# Designing a nanobody against the MI domain of DDB_G0286969

Target, the MI domain of *Dictyostelium discoideum* von Willebrand factor A domain-containing protein DDB_G0286969: KIEDDISMTLDEYAETQDIDEAIECIKEINEPTVLGKQFNIFIMKSLERKEKEKQLIIELFSGILTAQLFNAEQIKEGLKEIIDTIEDIEIDLPFSGVFVATIVGICIESEIFPLNYLEEAYA

Starting nanobody: EVQLVESGGGLVQPGRSLTLSCAASGFTSSIYAMGWYRQAPGKQRELVAAINSYATNYADSVKGRFTISRDNAKNSIYLQMNSLRPEDTALYYCAAGVLDEWEPYWGQGTQVTVSS

The two are predicted to dock like this:
């Protein structure tokens, strides 16, 4: 059910480009005990979208961080499996690796992650 | 017509360097990302390096040895391949991610063979 709600939110956001409304929709989906998994689902659903929509999602992601919808531990948890399997994901979804690298870069720039995160996550 | 044309492949000895080039032409929509993928016989195609406006991404096996770069004025990307190894032997494909498209465009590939 969470997957469907995230997909609907991304569909609407791709059309309206209203970051504040998308953040409110994501807040309504959020279940506190599974926010790491929810973040994983958000990224995986984003990877399946057209390149233009992925660019829009990068802007949404900056807003998500500002609104503090996920804490650093939840984001790390959601990204870990994706980063660990990114070369397999790339087989079916070319350019998924550079999208994930963009998301990580935003997290470092926002000081959610320290600079040395790249060495640990991509080791 | 839309084309991605790779060049620069060849036969080289281990430890040597090559530079691959890929020129894009005929695209009516913006190219969001470009990259290099490779496929050895009997293996699946795998990422080598990709670049967009925000980031670069490299396969673990090539980090520190290969560098991707982009020349927007020429609509081209390059792959500098240093310290080449026999396991780098593969057909190297250029790929382009295009806005409003679901699938990337692919070039025909350029062969790189690293052998004594």
């Amino acid at each position: 059910k969470i997957e469907d709600d995230i997909s609907m939110t991304l569909d609407e956001y791709a059309e309206t480009q209203d970051i504040d409304e998308a953040i409110e929709c994501i807040k309504e989906i959020n279940e506190p005990t599974v926010l790491g998994k929810q973040f994983n689902i958000f990224i995986m659903k984003s990877l399946e979208r057209k390149e233009k929509e992925k660019q829009l999602i990068i802007e949404l992601f900056s807003g998500i961080l500002t609104a503090q919808l996920f804490n650093a531990e939840q984001i790390k948890e959601g990204l870990k499996e994706i980063i660990d399997t990114i070369e397999d994901i790339e087989i079916d979804l070319p350019f998924s690796g550079v999208f994930v690298a963009t998301i990580v870069g935003i997290c470092i720039e926002s000081e959610i992650f320290p600079l040395n995160y790249l060495e640990e996550a991509y080791a | 017509e839309v084309q991605l044309v790779e060049s620069g492949g060849g036969l080289v000895q281990p430890g040597r360097s090559l530079t691959l080039s890929c020129a894009a032409s005929g695209f009516t929509s913006s190219i969001y990302a470009m990259g290099w993928y490779r496929q050895a016989p009997g293996k699946q195609r795998e990422l080598v390096a990709a670049i967009n406006s925000y980031a670069t991404n490299y396969a673990d096996s090539v980090k520190g040895r290969f560098t991707i770069s982009r020349d927007n004025a020429k609509n081209s990307i390059y792959l500098q391949m240093n310290s080449l190894r026999p396991e780098d032997t593969a057909l190297y494909y250029c790929a382009a991610g295009v806005l409003d498209e679901w699938e990337p465009y692919w070039g025909q590939g350029t062969q790189v063979t690293v052998s004594s």

The site spans target helices and loops. Target Pro94, Phe95 and Val98 offer a nonpolar surface, alongside acidic Glu87 and Glu90 and a charged stretch from Arg49 to Lys52. The binder meets them with its framework and all three variable loops (CDRs). Numbering is sequential along each chain, without an antibody scheme.

All structures and outcomes here are computed, not measured. Each design modifies the baseline, the best design so far.

## 1. N57K+W102Y

Binder Asn57 (CDR2) rests on target Gly97 and Val98, and Trp102 (CDR3) on target Arg49 and Lys50. Tighter or looser binding after N57K+W102Y?

Prediction: Neither, really, so the baseline stays. Both new residues keep the same partners, suggesting that a smaller ring suffices at 102.

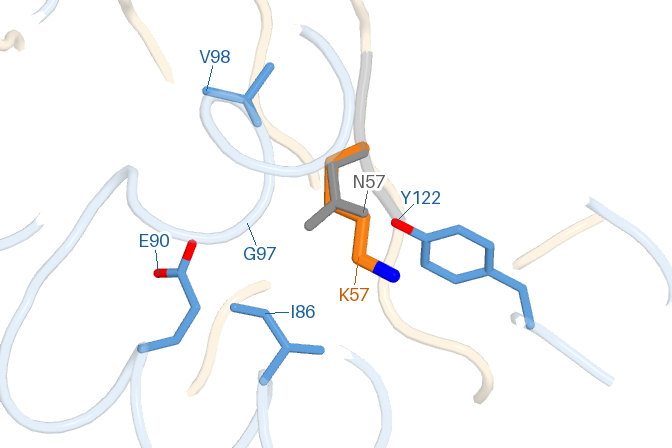
N57K near target Gly97 and Val98, with the old side chain gray, the new orange and target residues blue. Dashes in these pictures mark polar contacts in a single prediction; the text follows the consensus of the predictions, so the two can differ.

## 2. V98K

Binder Val98 (CDR3) only grazes target Glu51. Claim: V98K binds better than the baseline. Agree or disagree?

Prediction: Agree, and V98K is kept. Lysine also hardly reaches Glu51, but binder Leu99 gains a backbone hydrogen bond with target Lys52, and binder Ala50 meets target Val98. The benefit may be indirect.

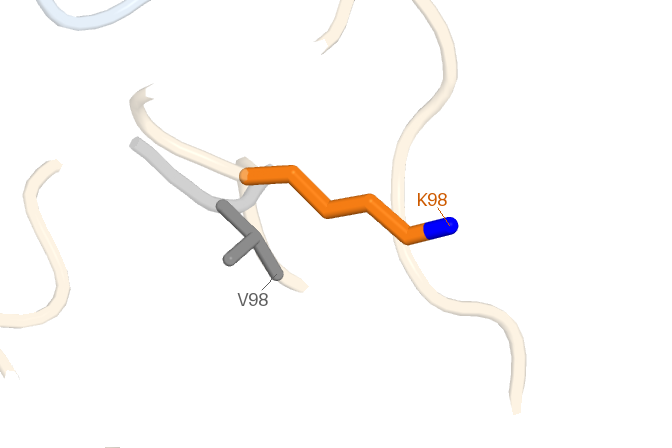
V98K, with no target residue near enough to draw.

## 3. A55V+W102E

Binder Ala55 (CDR2) touches target Ala101, and Trp102 lies against target Lys50. Will A55V+W102E let the binder engage the target more strongly?

Prediction: No, about as strongly, and neither is kept. Val55 adds target Val98, which binder Ala50 and Asn52 lose, perhaps an even trade. Glu102 still touches Lys50.

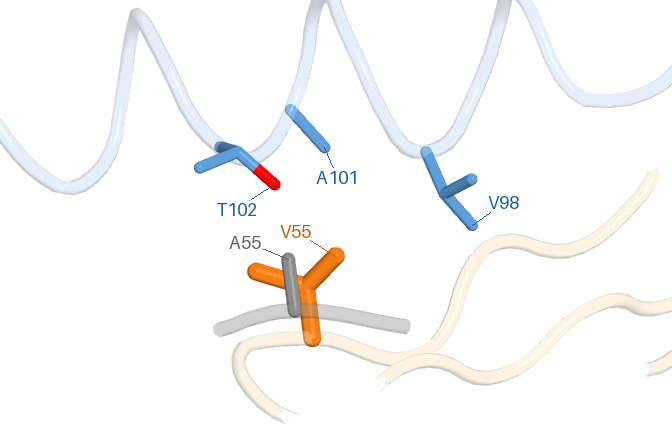
A55V beside target Val98, Ala101 and Thr102.

## 4. A59R+A96M

Binder Ala59 (CDR2) and Ala96 (CDR3) merely brush target Glu87 and Phe95, respectively. Verdict on A59R+A96M?

Prediction: Neutral, so the baseline stands. Arg59 forms a salt bridge with Glu87, while Met96 stays peripheral. Losses elsewhere, including binder Asn52's hydrogen bond to target Thr102, may offset the bridge.

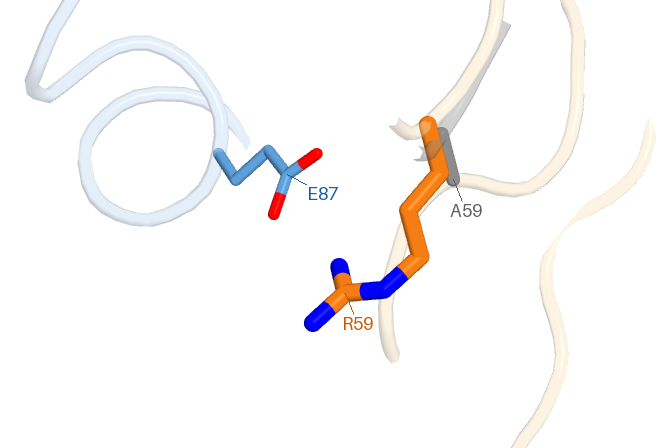
A59R beside target Glu87.

## 5. A96M

Binder Ala96 scarcely reaches target Phe95. Does A96M alone make a better or a worse binder?

Prediction: Neither; it stays comparable and is dropped. Methionine makes no firmer contact, so its extra nonpolar surface seems unused.

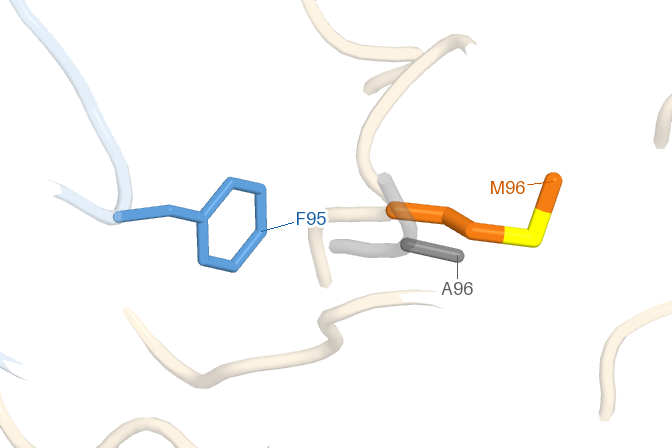
A96M beside target Phe95.

## 6. A50V+D100K

Binder Ala50 (CDR2) sits against target Phe95 and Val98, while Asp100 (CDR3) skims target Lys50 and Lys52. Tighter or looser after A50V+D100K?

Prediction: Far looser, and both are discarded. The binder's placement is too uncertain to read contacts. Valine might crowd Phe95, or lysine might repel the target's lysines; neither replacement is tested alone.

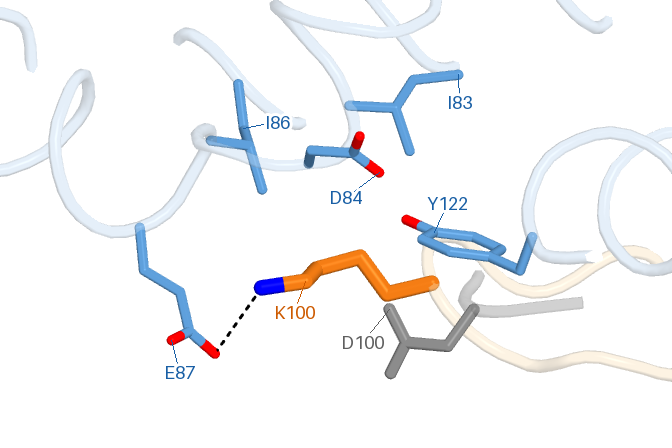
D100K, with the old binder overlaid on the new pose, near target Asp84, Glu87 and Tyr122.

## 7. Y32N+N57Y

Binder Tyr32 (CDR1) contacts target Glu51 and Gln55, and Asn57 contacts target Gly97 and Val98. Claim: Y32N+N57Y improves on the baseline. Agree or disagree?

Prediction: Agree, it binds better, and both carry forward. Asn32 largely lets go, while Tyr57 adds target Ile86, Ala101 and Tyr122. The ring plausibly helps by covering nonpolar surface, though this design cannot separate the replacements.

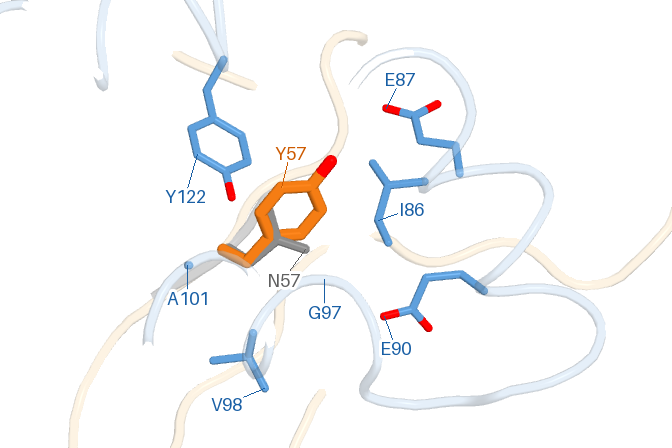
N57Y among target Ile86, Gly97, Val98, Ala101 and Tyr122.

## 8. K98N

Binder Lys98 only brushes target Glu51. Will K98N let the binder engage more strongly?

Prediction: No, about as strongly, so lysine stays. Asparagine is similarly peripheral, suggesting that positive charge is not essential here.

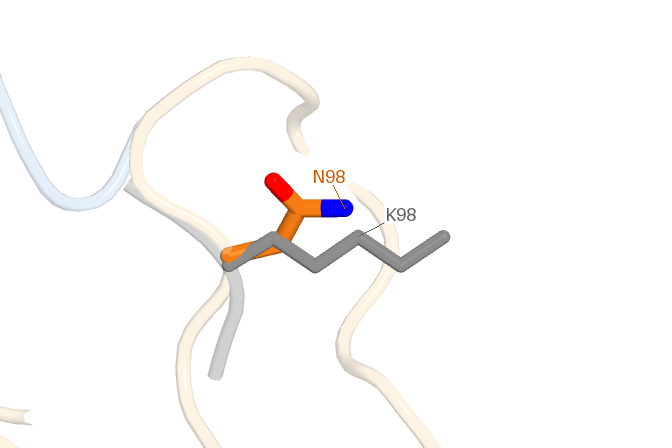
K98N, with no target residue close enough to show.

## 9. Y54N+G97Y

Binder Tyr54 (CDR2) leans on target Ile58 and Thr102, while binder Gly97 (CDR3) grazes target Glu51 and Phe95. Verdict on Y54N+G97Y?

Prediction: Detrimental, and neither is kept. Tyr97 presses against both neighbors, but Asn54 loses Ile58 and binder Pro104 leaves target Pro94. Lost aromatic packing at 54 or excess bulk at 97 could be responsible.

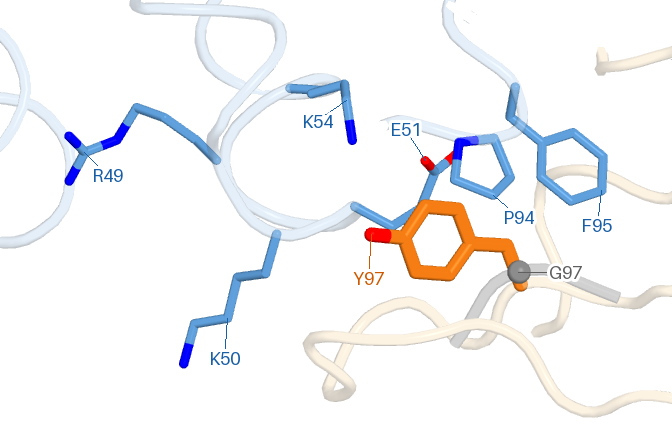
G97Y near target Glu51, Pro94 and Phe95.

## 10. Y57I

Binder Tyr57 covers target Ile86, Gly97, Val98, Ala101 and Tyr122. Would you expect a better or a worse binder from Y57I?

Prediction: A worse binder, so tyrosine stays. Isoleucine retains only Gly97 and Val98, and binder Tyr54 trades target Ile58 for hydrogen bonds to the target backbone. Hydrophobicity alone appears insufficient at 57.

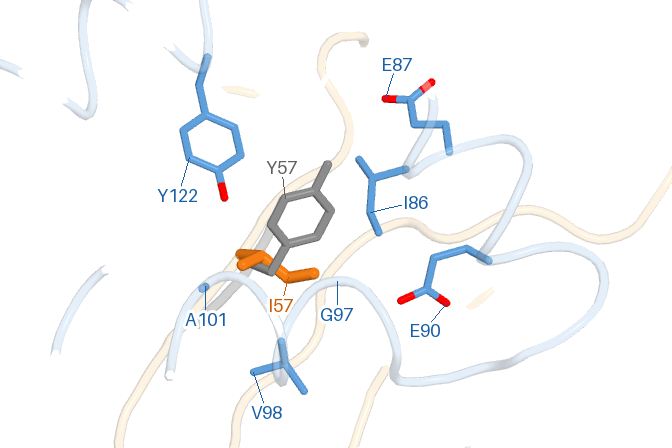
Y57I among target Ile86, Gly97, Val98 and Tyr122.

## 11. G97R

Binder Gly97 has little contact with target Glu51 and Phe95. Tighter or looser after G97R?

Prediction: Neither, really, so glycine remains. Arginine contacts both, forms a salt bridge with Glu51 and hydrogen-bonds to target Pro94's backbone. Repulsion from nearby target Lys54 may cancel these gains.

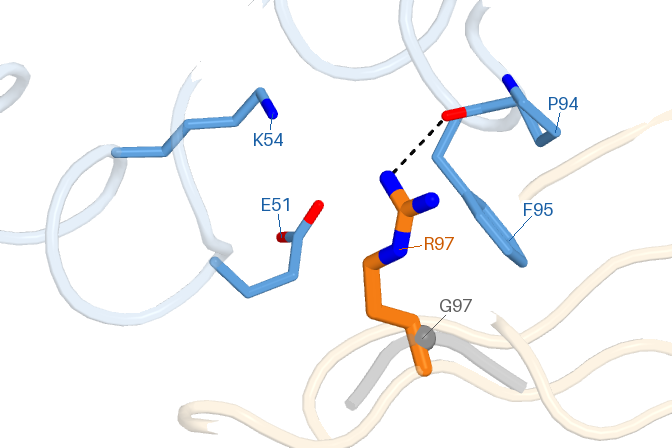
G97R among target Glu51, Lys54, Pro94 and Phe95.

## 12. A55M

Binder Ala55 rests on target Ala101. Claim: A55M binds better than the baseline. Agree or disagree?

Prediction: Disagree; it is about equal and is not kept. Methionine also reaches target Thr102, but binder Leu99 loses its backbone bond to target Lys52, possibly balancing the gain.

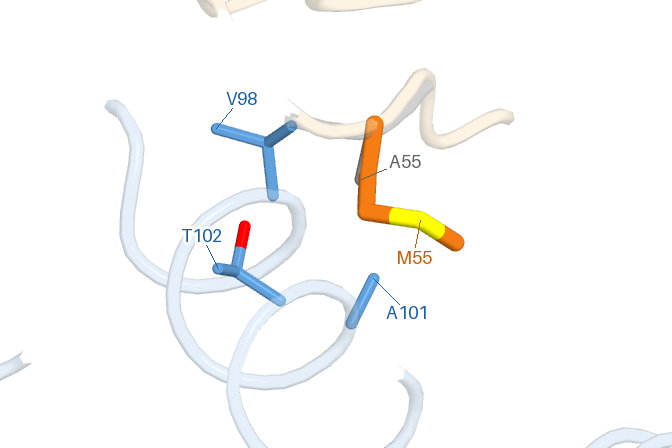
A55M beside target Val98, Ala101 and Thr102.

## 13. N32Q

Binder Asn32 skims target Glu51 and Gln55. Will N32Q let the binder engage more strongly?

Prediction: No, about as strongly, so asparagine stays. The longer amide hydrogen-bonds to Gln55, perhaps merely replacing a bond to water.

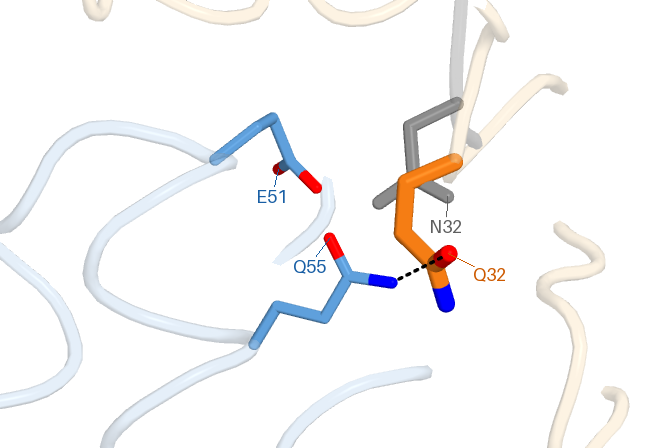
N32Q beside target Glu51 and Gln55.

## 14. A33V+A59N

Binder Ala33 (CDR1) lies against target Phe95, and Ala59 hardly meets target Glu87. Verdict on A33V+A59N?

Prediction: Neutral, leaving the baseline unchanged. Val33 adds target Glu51, while Asn59 remains marginal. Lost framework contacts with target Ile91 and Pro94 may offset the addition.

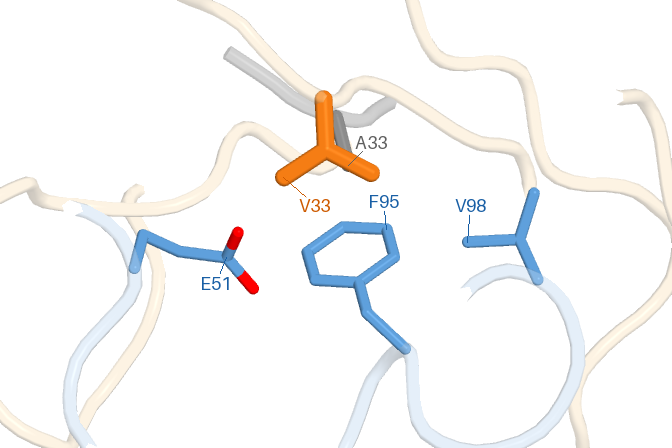
A33V near target Glu51, Phe95 and Val98.

## 15. E101Y

Binder Glu101 (CDR3) just brushes target Lys50. Does E101Y make a better or a worse binder?

Prediction: Neither; it stays comparable and is dropped. Tyrosine only grazes target Lys50 and Glu51, probably too lightly to matter.

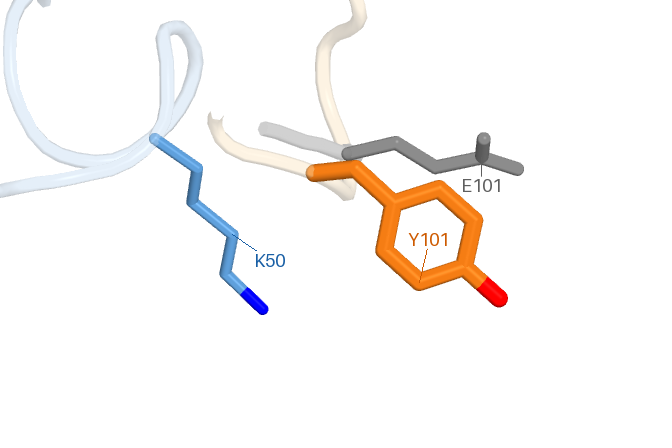
E101Y beside target Lys50.

## 16. Y57D+K98V

Binder Tyr57 spans the patch around target Ile86, Val98 and Tyr122, while Lys98 skims target Glu51. Tighter or looser after Y57D+K98V?

Prediction: Neither, really, so the baseline stands. Asp57 keeps only target Gly97 and Val98 and approaches like-charged target Glu90, while the valine stays peripheral. The contacts do not explain why this pair is tolerated when Y57I is not.

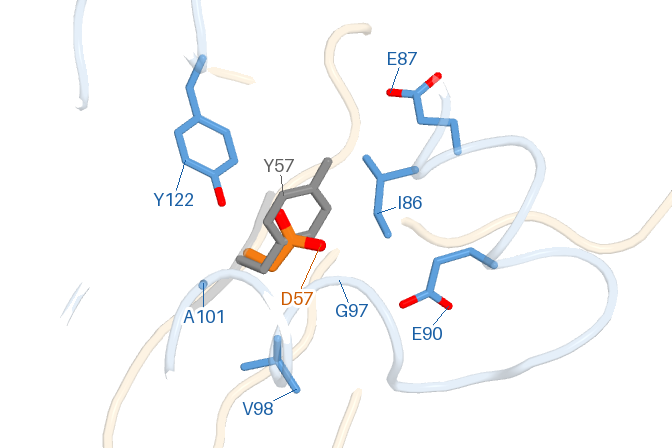
Y57D near target Glu90, Gly97, Val98 and Tyr122.

## 17. A55F+E101Q

Binder Ala55 touches target Ala101, and Glu101 grazes target Lys50. Claim: A55F+E101Q improves on the baseline. Agree or disagree?

Prediction: Disagree; it binds far worse and is discarded. Phe55 adds target Thr102 and Gly105, Gln101 stays marginal, and binder Leu99 loses target Glu51. The rigid ring may fit poorly where valine and methionine are tolerated, but neither replacement is isolated.

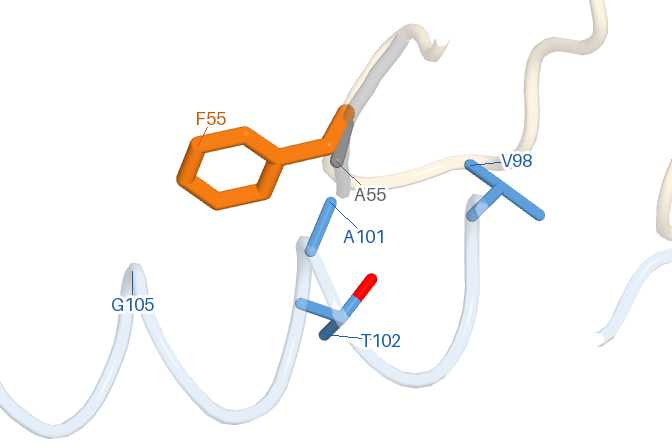
A55F beside target Val98, Ala101, Thr102 and Gly105.

## 18. G97A

Binder Gly97 scarcely contacts target Glu51 and Phe95. Will G97A let the binder engage more strongly?

Prediction: Yes, more strongly, and G97A is kept. Alanine settles against both. Its methyl group probably fills a small gap, and may steady the loop, without tyrosine's bulk or arginine's charge.

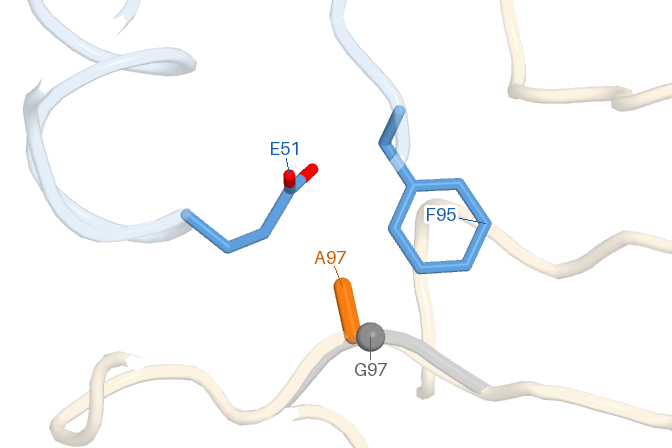
G97A beside target Glu51 and Phe95.

## What this target wants

The best design carries Y32N+N57Y+G97A+V98K and is predicted to bind far better than the start, with a confidently modelled interface.

Final nanobody: EVQLVESGGGLVQPGRSLTLSCAASGFTSSINAMGWYRQAPGKQRELVAAINSYATYYADSVKGRFTISRDNAKNSIYLQMNSLRPEDTALYYCAAAKLDEWEPYWGQGTQVTVSS

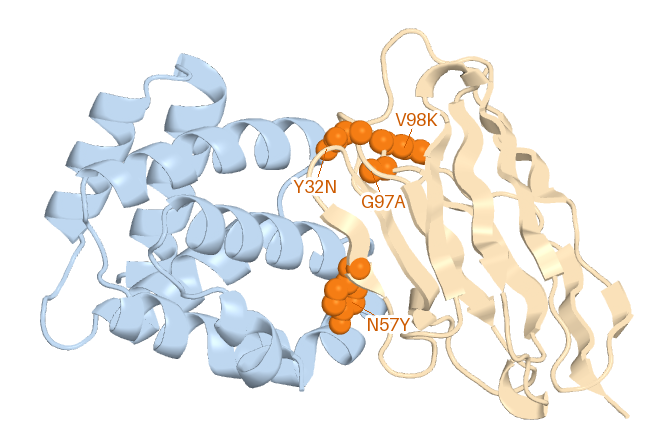
The final complex, target pale blue and binder pale orange, with side chains that differ from the start as orange spheres.

The predictions favor small nonpolar side chains around target Phe95, supplied by binder Ala33, Ala50, Ala95 and Ala97, with binder Tyr37 and Pro104 also covering target Pro94. They favor tyrosine at binder 57, reaching target Ile86 and Tyr122, although the aspartate design leaves its necessity uncertain. Binder Tyr54, on target Ile58 and Thr102, looks worth keeping.

Hydrogen bonds surround this modelled core: binder Tyr37, Asn32 and Asn52 bond to target Glu90, Glu51 and Thr102, respectively, and the backbones of binder Leu99 and Asp100 to target Lys52 and Lys50. Binder 98 accepts lysine or asparagine, and 102 appears tolerant.

New salt bridges from binder 59 or 97 bring no predicted gain in these designs. The predictions argue against isoleucine at 57, against Y54N+G97Y, and most strongly against A50V+D100K and A55F+E101Q, each of which enlarges a contacting alanine while removing a negative charge near target Lys50.